# Mutating a nanobody against an ArsR-type helix-turn-helix protein

The target is an HTH arsR-type domain-containing protein from Peptococcaceae, possibly a single domain of it: MEELADIFKALSNPHRLSIFQELLHREGFRVREGHSCCGRHDGRCCVGELGRVVDLAPSTISHHIKELKNAGLINIDKQGSFLYCTVNWDIWQKVVDFFGQ

The starting binder and first reference is this nanobody, numbered sequentially along its chain: QVQLVESGGGLVQAGGSLRLSCAASGYTISTLNMGWFRQAPGKEREGVAAMLLRGLLILYADSVKGRFTISRDKGKNTVYLQMDSLKPEDTATYYCAANDGSASYIEFDQWGQGTQVTVSS

The predicted pose of the binder on its target:
């Protein structure tokens, strides 16, 4: 229950909600050789691309990404100069199960 | 290996409706992540609708929200895409896709042959 409360707190911000929704859509339609993002073709999306899509400055997007990571909603992986975000589907499954669906 | 067979495509006038079917074999659809994708000539393949997490999470592309509905019939082991208020820009080959749902991430790696949908003005 405290884990779910932390998740909902993280999503109570419109920017974090938009970022997470964008990630859900990208990963929910993931294919092997799909859309390229910052030089990757495995369906991961870099922080720079997310900032551009949701129209946020680099420092602002970085703050929101950290809040989502701290709540357990996303994982972050660094490759070279890029940070990549993925949805933690195990955690999101718990949210979906809470609503009985 | 899951095998997927689409049907229900055709020619329809703008504003019309079609229902696509995707019959699955080799796995029960209750254990699969299922999706519909489309590709128009000269364009990249795009996701249209997905039924994920044993049917508890449904996603739609923004361009089809409110017009398309993904559903399933477990008894027939079939997934459907109901397409209403069709527009010429919905013209594409539509593909059914699946993933077995066992991985910690989703990657659609099983595909049908596709069915053509053509929407005339």

All structures and binding effects described here are predicted by computation, not measured.

Design 1. Tyrosine goes in place of Phe108 in the binder's CDR3. The phenylalanine rests against target Phe29 and shares a backbone hydrogen bond with target Arg30. The mutant is predicted to engage the target about as tightly as the reference, which stays. Tyr108 keeps those contacts and hydrogen-bonds to the backbone of target Gly28, but binder Leu52 and Leu59 lose touch with that glycine, so gain and loss may cancel.

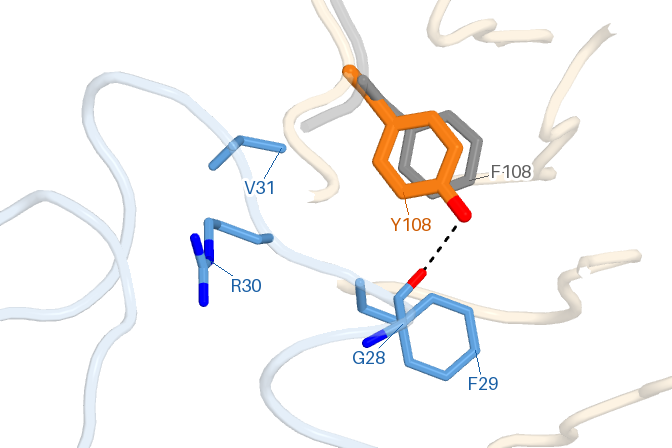
Tyrosine in place of Phe108 near target Gly28, Phe29, Arg30 and Val31, with the old side chain gray, the new one orange and target residues blue. Each close-up shows one of several predicted models, with close polar atoms joined by dashes; only those that persist from model to model count as bonds in the text.

Design 2. CDR1 receives valine in place of Ile29, which has no lasting contact with the target. This leaves an equally good binder by prediction, and the reference is unchanged. The valine makes no lasting contact either, so removing one carbon here probably matters little to the interface.

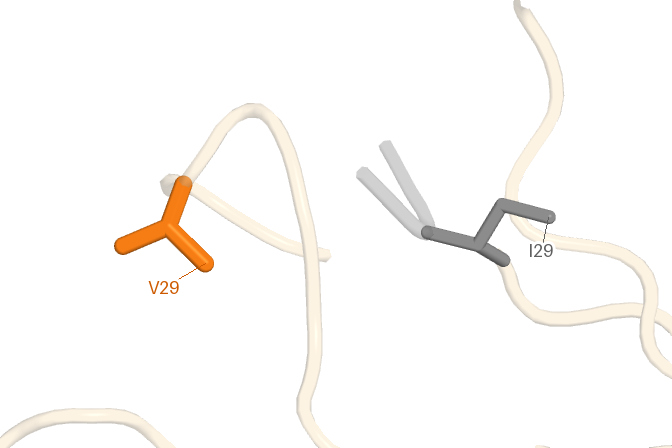
Valine in place of Ile29, with the old binder laid onto the new pose and no target residue close enough to draw.

Design 3. This design has tryptophan in place of Ser104, a CDR3 residue that only grazes target Trp89. It is computed to underperform the reference and is dropped. No reliable bound arrangement emerges, so contacts cannot explain the loss, though the large indole ring may not fit where serine does.

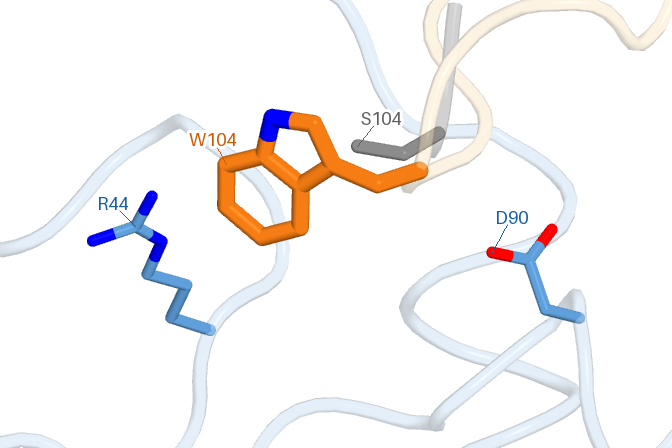
Tryptophan in place of Ser104, with target Arg44 and Asp90.

Design 4. In CDR2, tyrosine goes in place of Leu53, which lies against the helical target residues Trp89, Gln93 and Val96. When it is introduced, predicted binding declines, and leucine stays. The complex cannot be modelled with confidence. One possibility is that a long, rigid ring is hard to accommodate against the helix from this position.

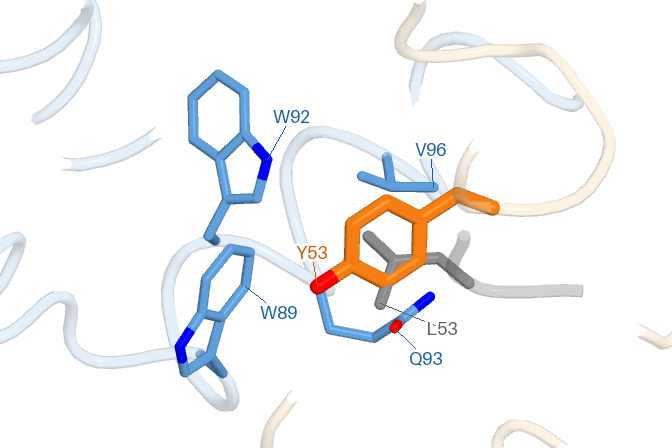
Tyrosine in place of Leu53, with target Trp89, Trp92, Gln93 and Val96.

Design 5. The binder takes glycine in place of Leu56, valine in place of Leu59, phenylalanine in place of Ile106 and tryptophan in place of Glu107. On the target, Leu56 touches Val96, Leu59 touches Gly28 and Phe29, and Ile106 touches Trp89, while Glu107 meets Val31 and forms a salt bridge with Arg32. The predicted verdict is weaker binding, and the set is discarded. Its pose is uncertain. Tryptophan cannot make the salt bridge, but any of the mutations could be responsible.

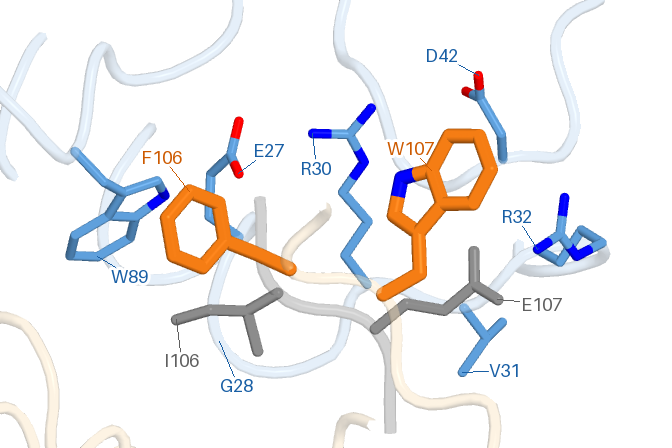
Tryptophan in place of Glu107 and phenylalanine in place of Ile106, with target residues including Arg30, Val31, Arg32 and Trp89.

Design 6. Isoleucine goes in place of Leu52, the CDR2 residue beside target Gly28. The expected change in binding is a decrease, so the reference stands. There is no dependable pose to interpret. The two side chains are the same size, but isoleucine branches next to the backbone, a shape that may suit this spot less well.

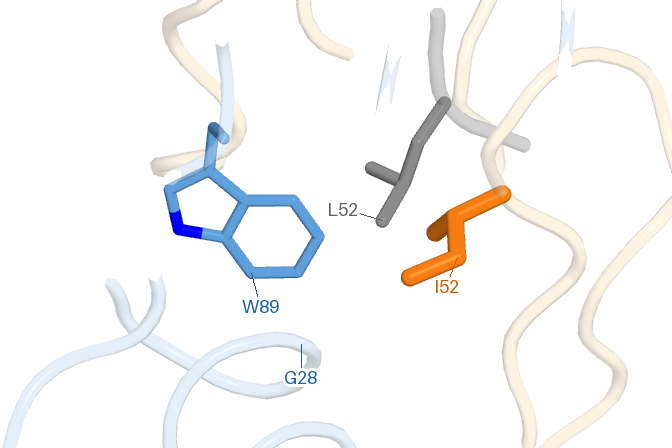
Isoleucine in place of Leu52, with target Gly28 and Trp89.

Design 7. Tryptophan goes in place of Phe108, whose partners are target Phe29 and the Arg30 backbone. This binder is modelled to hold the target about as tightly as the reference and is not adopted. Trp108 keeps both partners and hydrogen-bonds to the Gly28 backbone. However, binder Leu52 and Leu59 lose target Gly28, and Glu107 loses target Val31. Like tyrosine, it seems to trade contacts with its neighbours.

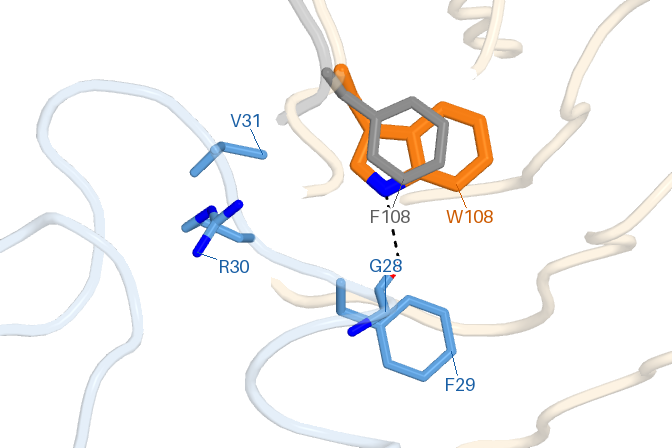
Tryptophan in place of Phe108, with target Gly28, Phe29, Arg30 and Val31.

Design 8. The mutations are isoleucine in place of Leu53, alanine in place of Leu59, asparagine in place of Ser104 and glutamate in place of Asp109. Leu53 meets target Trp89, Gln93 and Val96, and Leu59 covers target Gly28 and Phe29. Ser104 and Asp109 only brush target Trp89 and Arg32, respectively. Together the mutations leave a weaker predicted binder, and none is kept. Alanine offers less hydrophobic surface than leucine, but without a trustworthy pose the cause remains open.

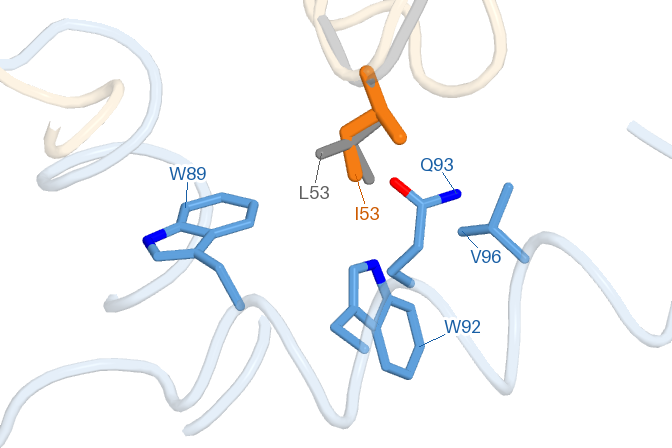
Isoleucine in place of Leu53, laid onto the reference pose, with target Trp89, Trp92, Gln93 and Val96.

Design 9. Here the binder carries proline in place of Ala50, isoleucine in place of Leu59, asparagine in place of Tyr105 and threonine in place of Phe108. The original residues all touch the target stretch from Gly28 to Arg30, with Ala50, Leu59 and Phe108 gathered around Phe29. The design falls short of the reference in predicted binding and is set aside. Its contacts are unresolved. Losing aromatic rings or distorting a strand with proline could each do harm.

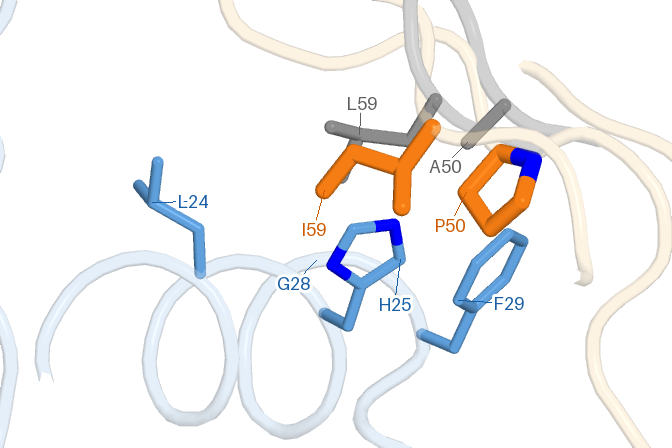
Isoleucine in place of Leu59 and proline in place of Ala50, laid onto the reference pose, with target Leu24, His25, Gly28 and Phe29.

Design 10. This design combines alanine in place of Leu56, isoleucine in place of Leu59, asparagine in place of Ser104 and leucine in place of Ile106. Leu56 contacts target Val96, and Leu59 contacts target Gly28 and Phe29. Ile106 and, faintly, Ser104 reach target Trp89. With these mutations, computed binding declines, and the reference remains. The placement is again unclear. Every design altering Leu59 so far has lost ground, but always alongside other mutations, so its role is unproven.

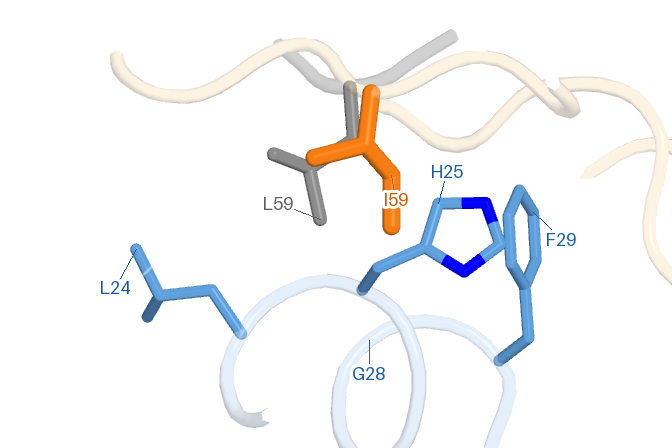
Isoleucine in place of Leu59, with target Leu24, His25, Gly28 and Phe29.

Design 11. Threonine goes in place of Leu53, which leans on target Trp89, Gln93 and Val96. The verdict from prediction is steady binding, and leucine is retained. Thr53 makes no persistent contact, and binder Leu52 loses target Gly28. The leucine's contacts thus appear dispensable, which suggests that tyrosine's problem in design 4 was its bulk.

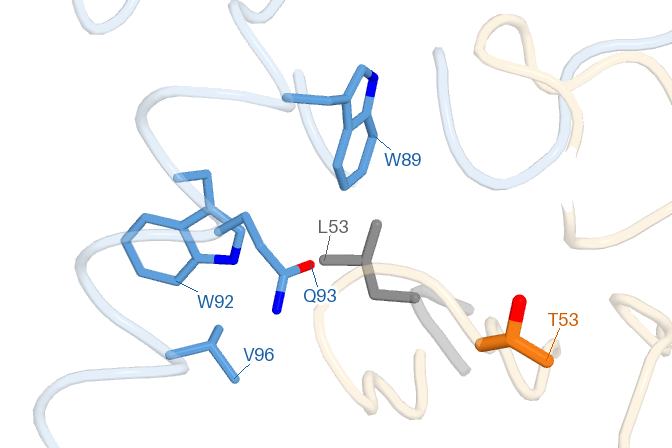
Threonine in place of Leu53, with target Trp89, Trp92, Gln93 and Val96.

Design 12. CDR2 takes tryptophan in place of Gly55, which has no regular contact with the target. Predicted binding increases, and this design becomes the reference. Trp55 settles against target Trp89 and Trp92, and its backbone hydrogen-bonds to Trp92. Binder Leu57 gains target Leu24, while Leu53 loses target Gln93. The likely benefit is that a broad ring now covers aromatic surface that glycine cannot reach.

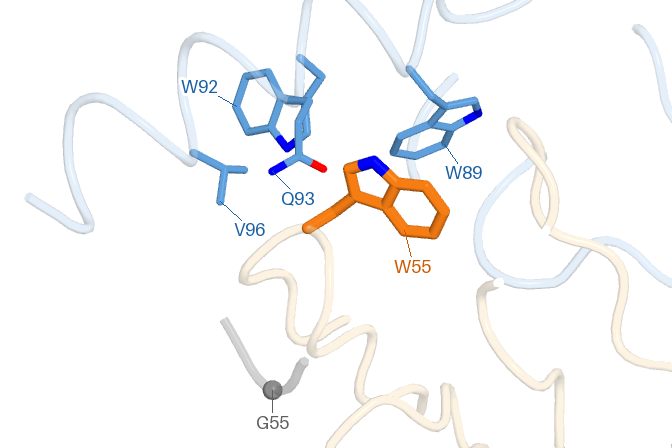
Tryptophan in place of Gly55, with the old binder laid onto the new pose, beside target Trp89, Trp92, Gln93 and Val96.

Design 13. With Trp55 present, tyrosine again goes in place of Phe108, which still meets target Phe29 and the Arg30 backbone. The mutant is expected to engage the target about as tightly as the reference, so Phe108 stays. Tyr108 touches Gly28 and Phe29 and hydrogen-bonds to the Gly28 backbone, but the bond with Arg30 disappears. Binder Leu59 gains target Leu24 as Glu107 loses target Val31, apparently another even exchange.

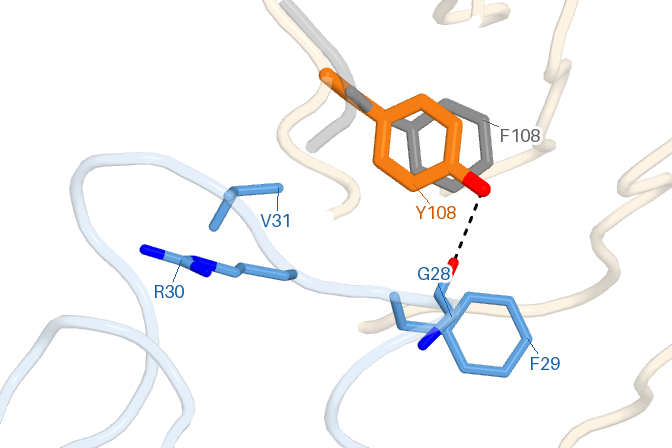
Tyrosine in place of Phe108, with target Gly28, Phe29, Arg30 and Val31.

Design 14. The binder receives glycine in place of Trp55, serine in place of Ala103, valine in place of Ile106 and tryptophan in place of Phe108. On the target, Trp55 holds Trp89 and Trp92, Ile106 touches Gly28 and Trp89, and Phe108 meets Phe29 and Arg30. Ala103 has no stable partner. The combination yields a weaker binder in the prediction and is not carried forward. No convincing pose appears. Removing Trp55 is a plausible cause given design 12, although this design does not isolate it.

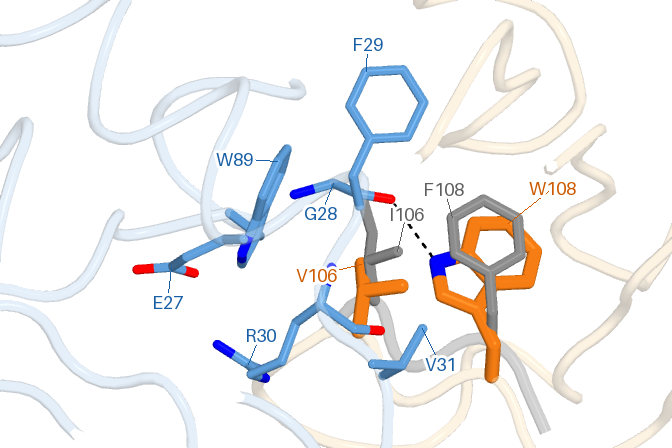
Tryptophan in place of Phe108 and valine in place of Ile106, with target Glu27 through Val31 and Trp89.

Design 15. Proline goes in place of Ile106, which sits against target Gly28 and Trp89. This binder is predicted to outperform the reference and replaces it. Pro106 keeps only Trp89, but other residues gain. Binder Tyr105 reaches target Trp89, Trp55 hydrogen-bonds to target Gln93, and Phe108 adds a backbone hydrogen bond with target Arg32. Proline restricts backbone motion, so it may hold CDR3 in a shape that suits the target.

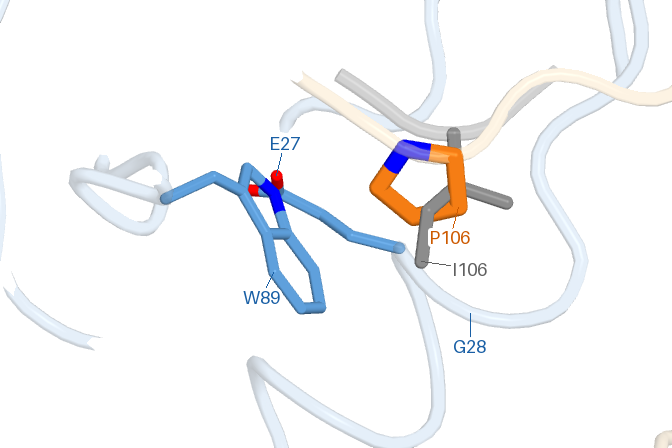
Proline in place of Ile106, with target Glu27, Gly28 and Trp89.

Design 16. The mutations are serine in place of Ala50, glycine in place of Leu56, alanine in place of Asn99 and tyrosine in place of Phe108. Ala50 and Phe108 touch target Phe29, and Phe108 also pairs its backbone with target Arg30 and Arg32. Leu56 touches target Val96, and Asn99 has no lasting contact. When they are introduced, modelled binding improves, making this the new reference. Ser50 keeps Phe29 and hydrogen-bonds to the target's Gly28 backbone. Tyr108 keeps its predecessor's contacts and adds target Val31, while binder Arg54 gains a backbone hydrogen bond to target Gln93. Gly56 hardly reaches Val96, and Ala99 remains uninvolved. The new hydrogen bonds may help, but no single mutation can take the credit.

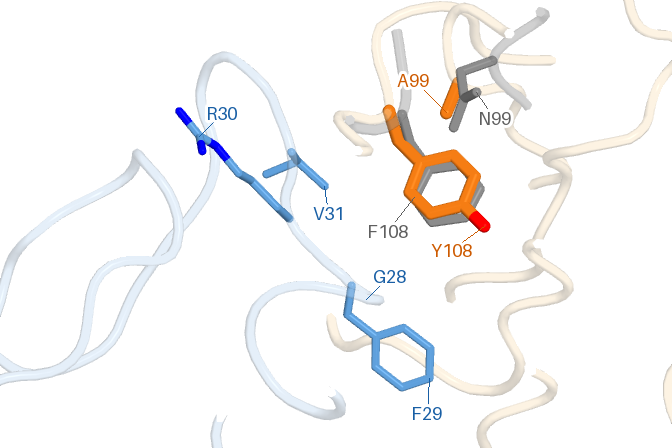
Tyrosine in place of Phe108 and alanine in place of Asn99, with target Gly28, Phe29, Arg30 and Val31.

Design 17. The only mutation is glycine in place of Trp55, which now lies against target Trp89, Trp92 and Gln93 and hydrogen-bonds to the last two. The predicted verdict is much weaker binding, and Trp55 stays. Gly55 holds no contact, binder Arg54 loses its bond to target Gln93, and Leu57 loses target Leu24. Binder Leu52 picks up target Trp89 without making up the loss. The tryptophan seems to anchor its neighbours as well as itself.

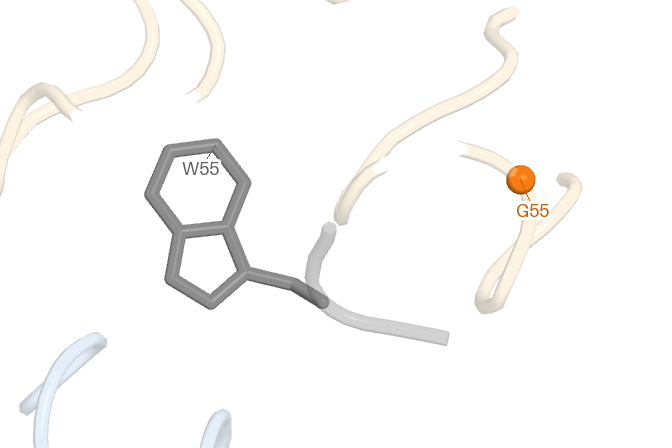
Glycine in place of Trp55, with the old binder laid onto the new pose and no target residue close enough to draw.

Design 18. Serine goes in place of Trp55, the partner of target Trp89, Trp92 and Gln93. Computed binding shows a large decrease, so the reference is kept. Ser55 only skims target Gln93 and Val96, and the same Arg54 and Leu57 contacts vanish. Binder Leu52 and Ser104 reach target Trp89, while Pro106 shifts from it to Gly28. Since both glycine and serine fall far short, the large ring is probably what counts.

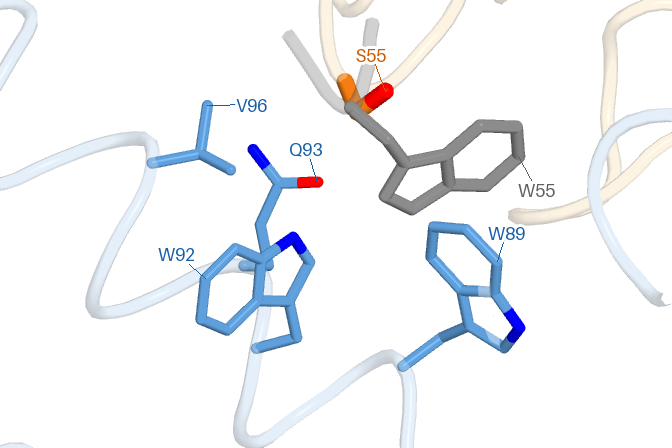
Serine in place of Trp55, with target Trp89, Trp92, Gln93 and Val96.

The best overall is design 16, which differs from the start at Ser50, Trp55, Gly56, Ala99, Pro106 and Tyr108. It is predicted to bind far better than the starting nanobody, with moderate confidence in the modelled interface. Its sequence is: QVQLVESGGGLVQAGGSLRLSCAASGYTISTLNMGWFRQAPGKEREGVASMLLRWGLILYADSVKGRFTISRDKGKNTVYLQMDSLKPEDTATYYCAAADGSASYPEYDQWGQGTQVTVSS

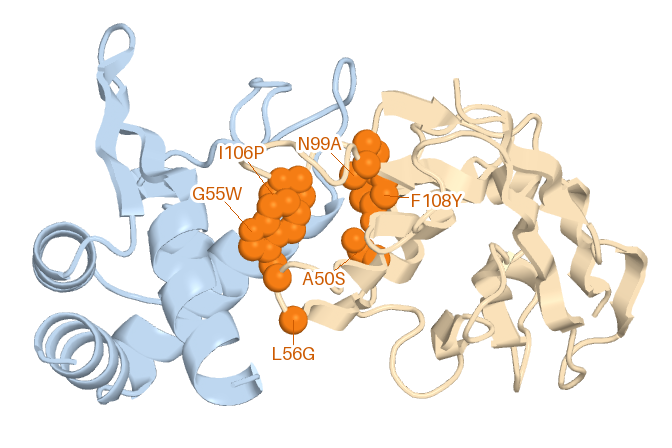
The final complex, with the target pale blue, the binder pale orange and the side chains that differ from the start as orange spheres.

The predictions favor a binder that grips two parts of this target. At the helix bearing Trp89, Trp92 and Gln93, they most clearly favor a large aromatic side chain, tryptophan, at binder position 55. Binder Leu57, Tyr105 and Pro106 also gather around target Trp89, with proline preferred over isoleucine at 106.

Along target Gly28 to Arg32, the modelled interface surrounds Phe29 and Val31 with binder Phe37, Leu59, Trp111 and an aromatic residue at 108, whose backbone pairs with the target's. Phenylalanine, tyrosine and tryptophan fare about equally at 108 when compared alone. A small serine at 50 bonds to the Gly28 backbone, and acidic Glu107 and Asp109 form salt bridges with the target's arginines, though none of these three is tested by itself.

The predictions argue against glycine or serine at 55, tryptophan at 104, tyrosine at 53 and isoleucine at 52, and more tentatively against replacing Leu59. They also give little reason to chase a new hydrogen bond if it costs existing contacts nearby.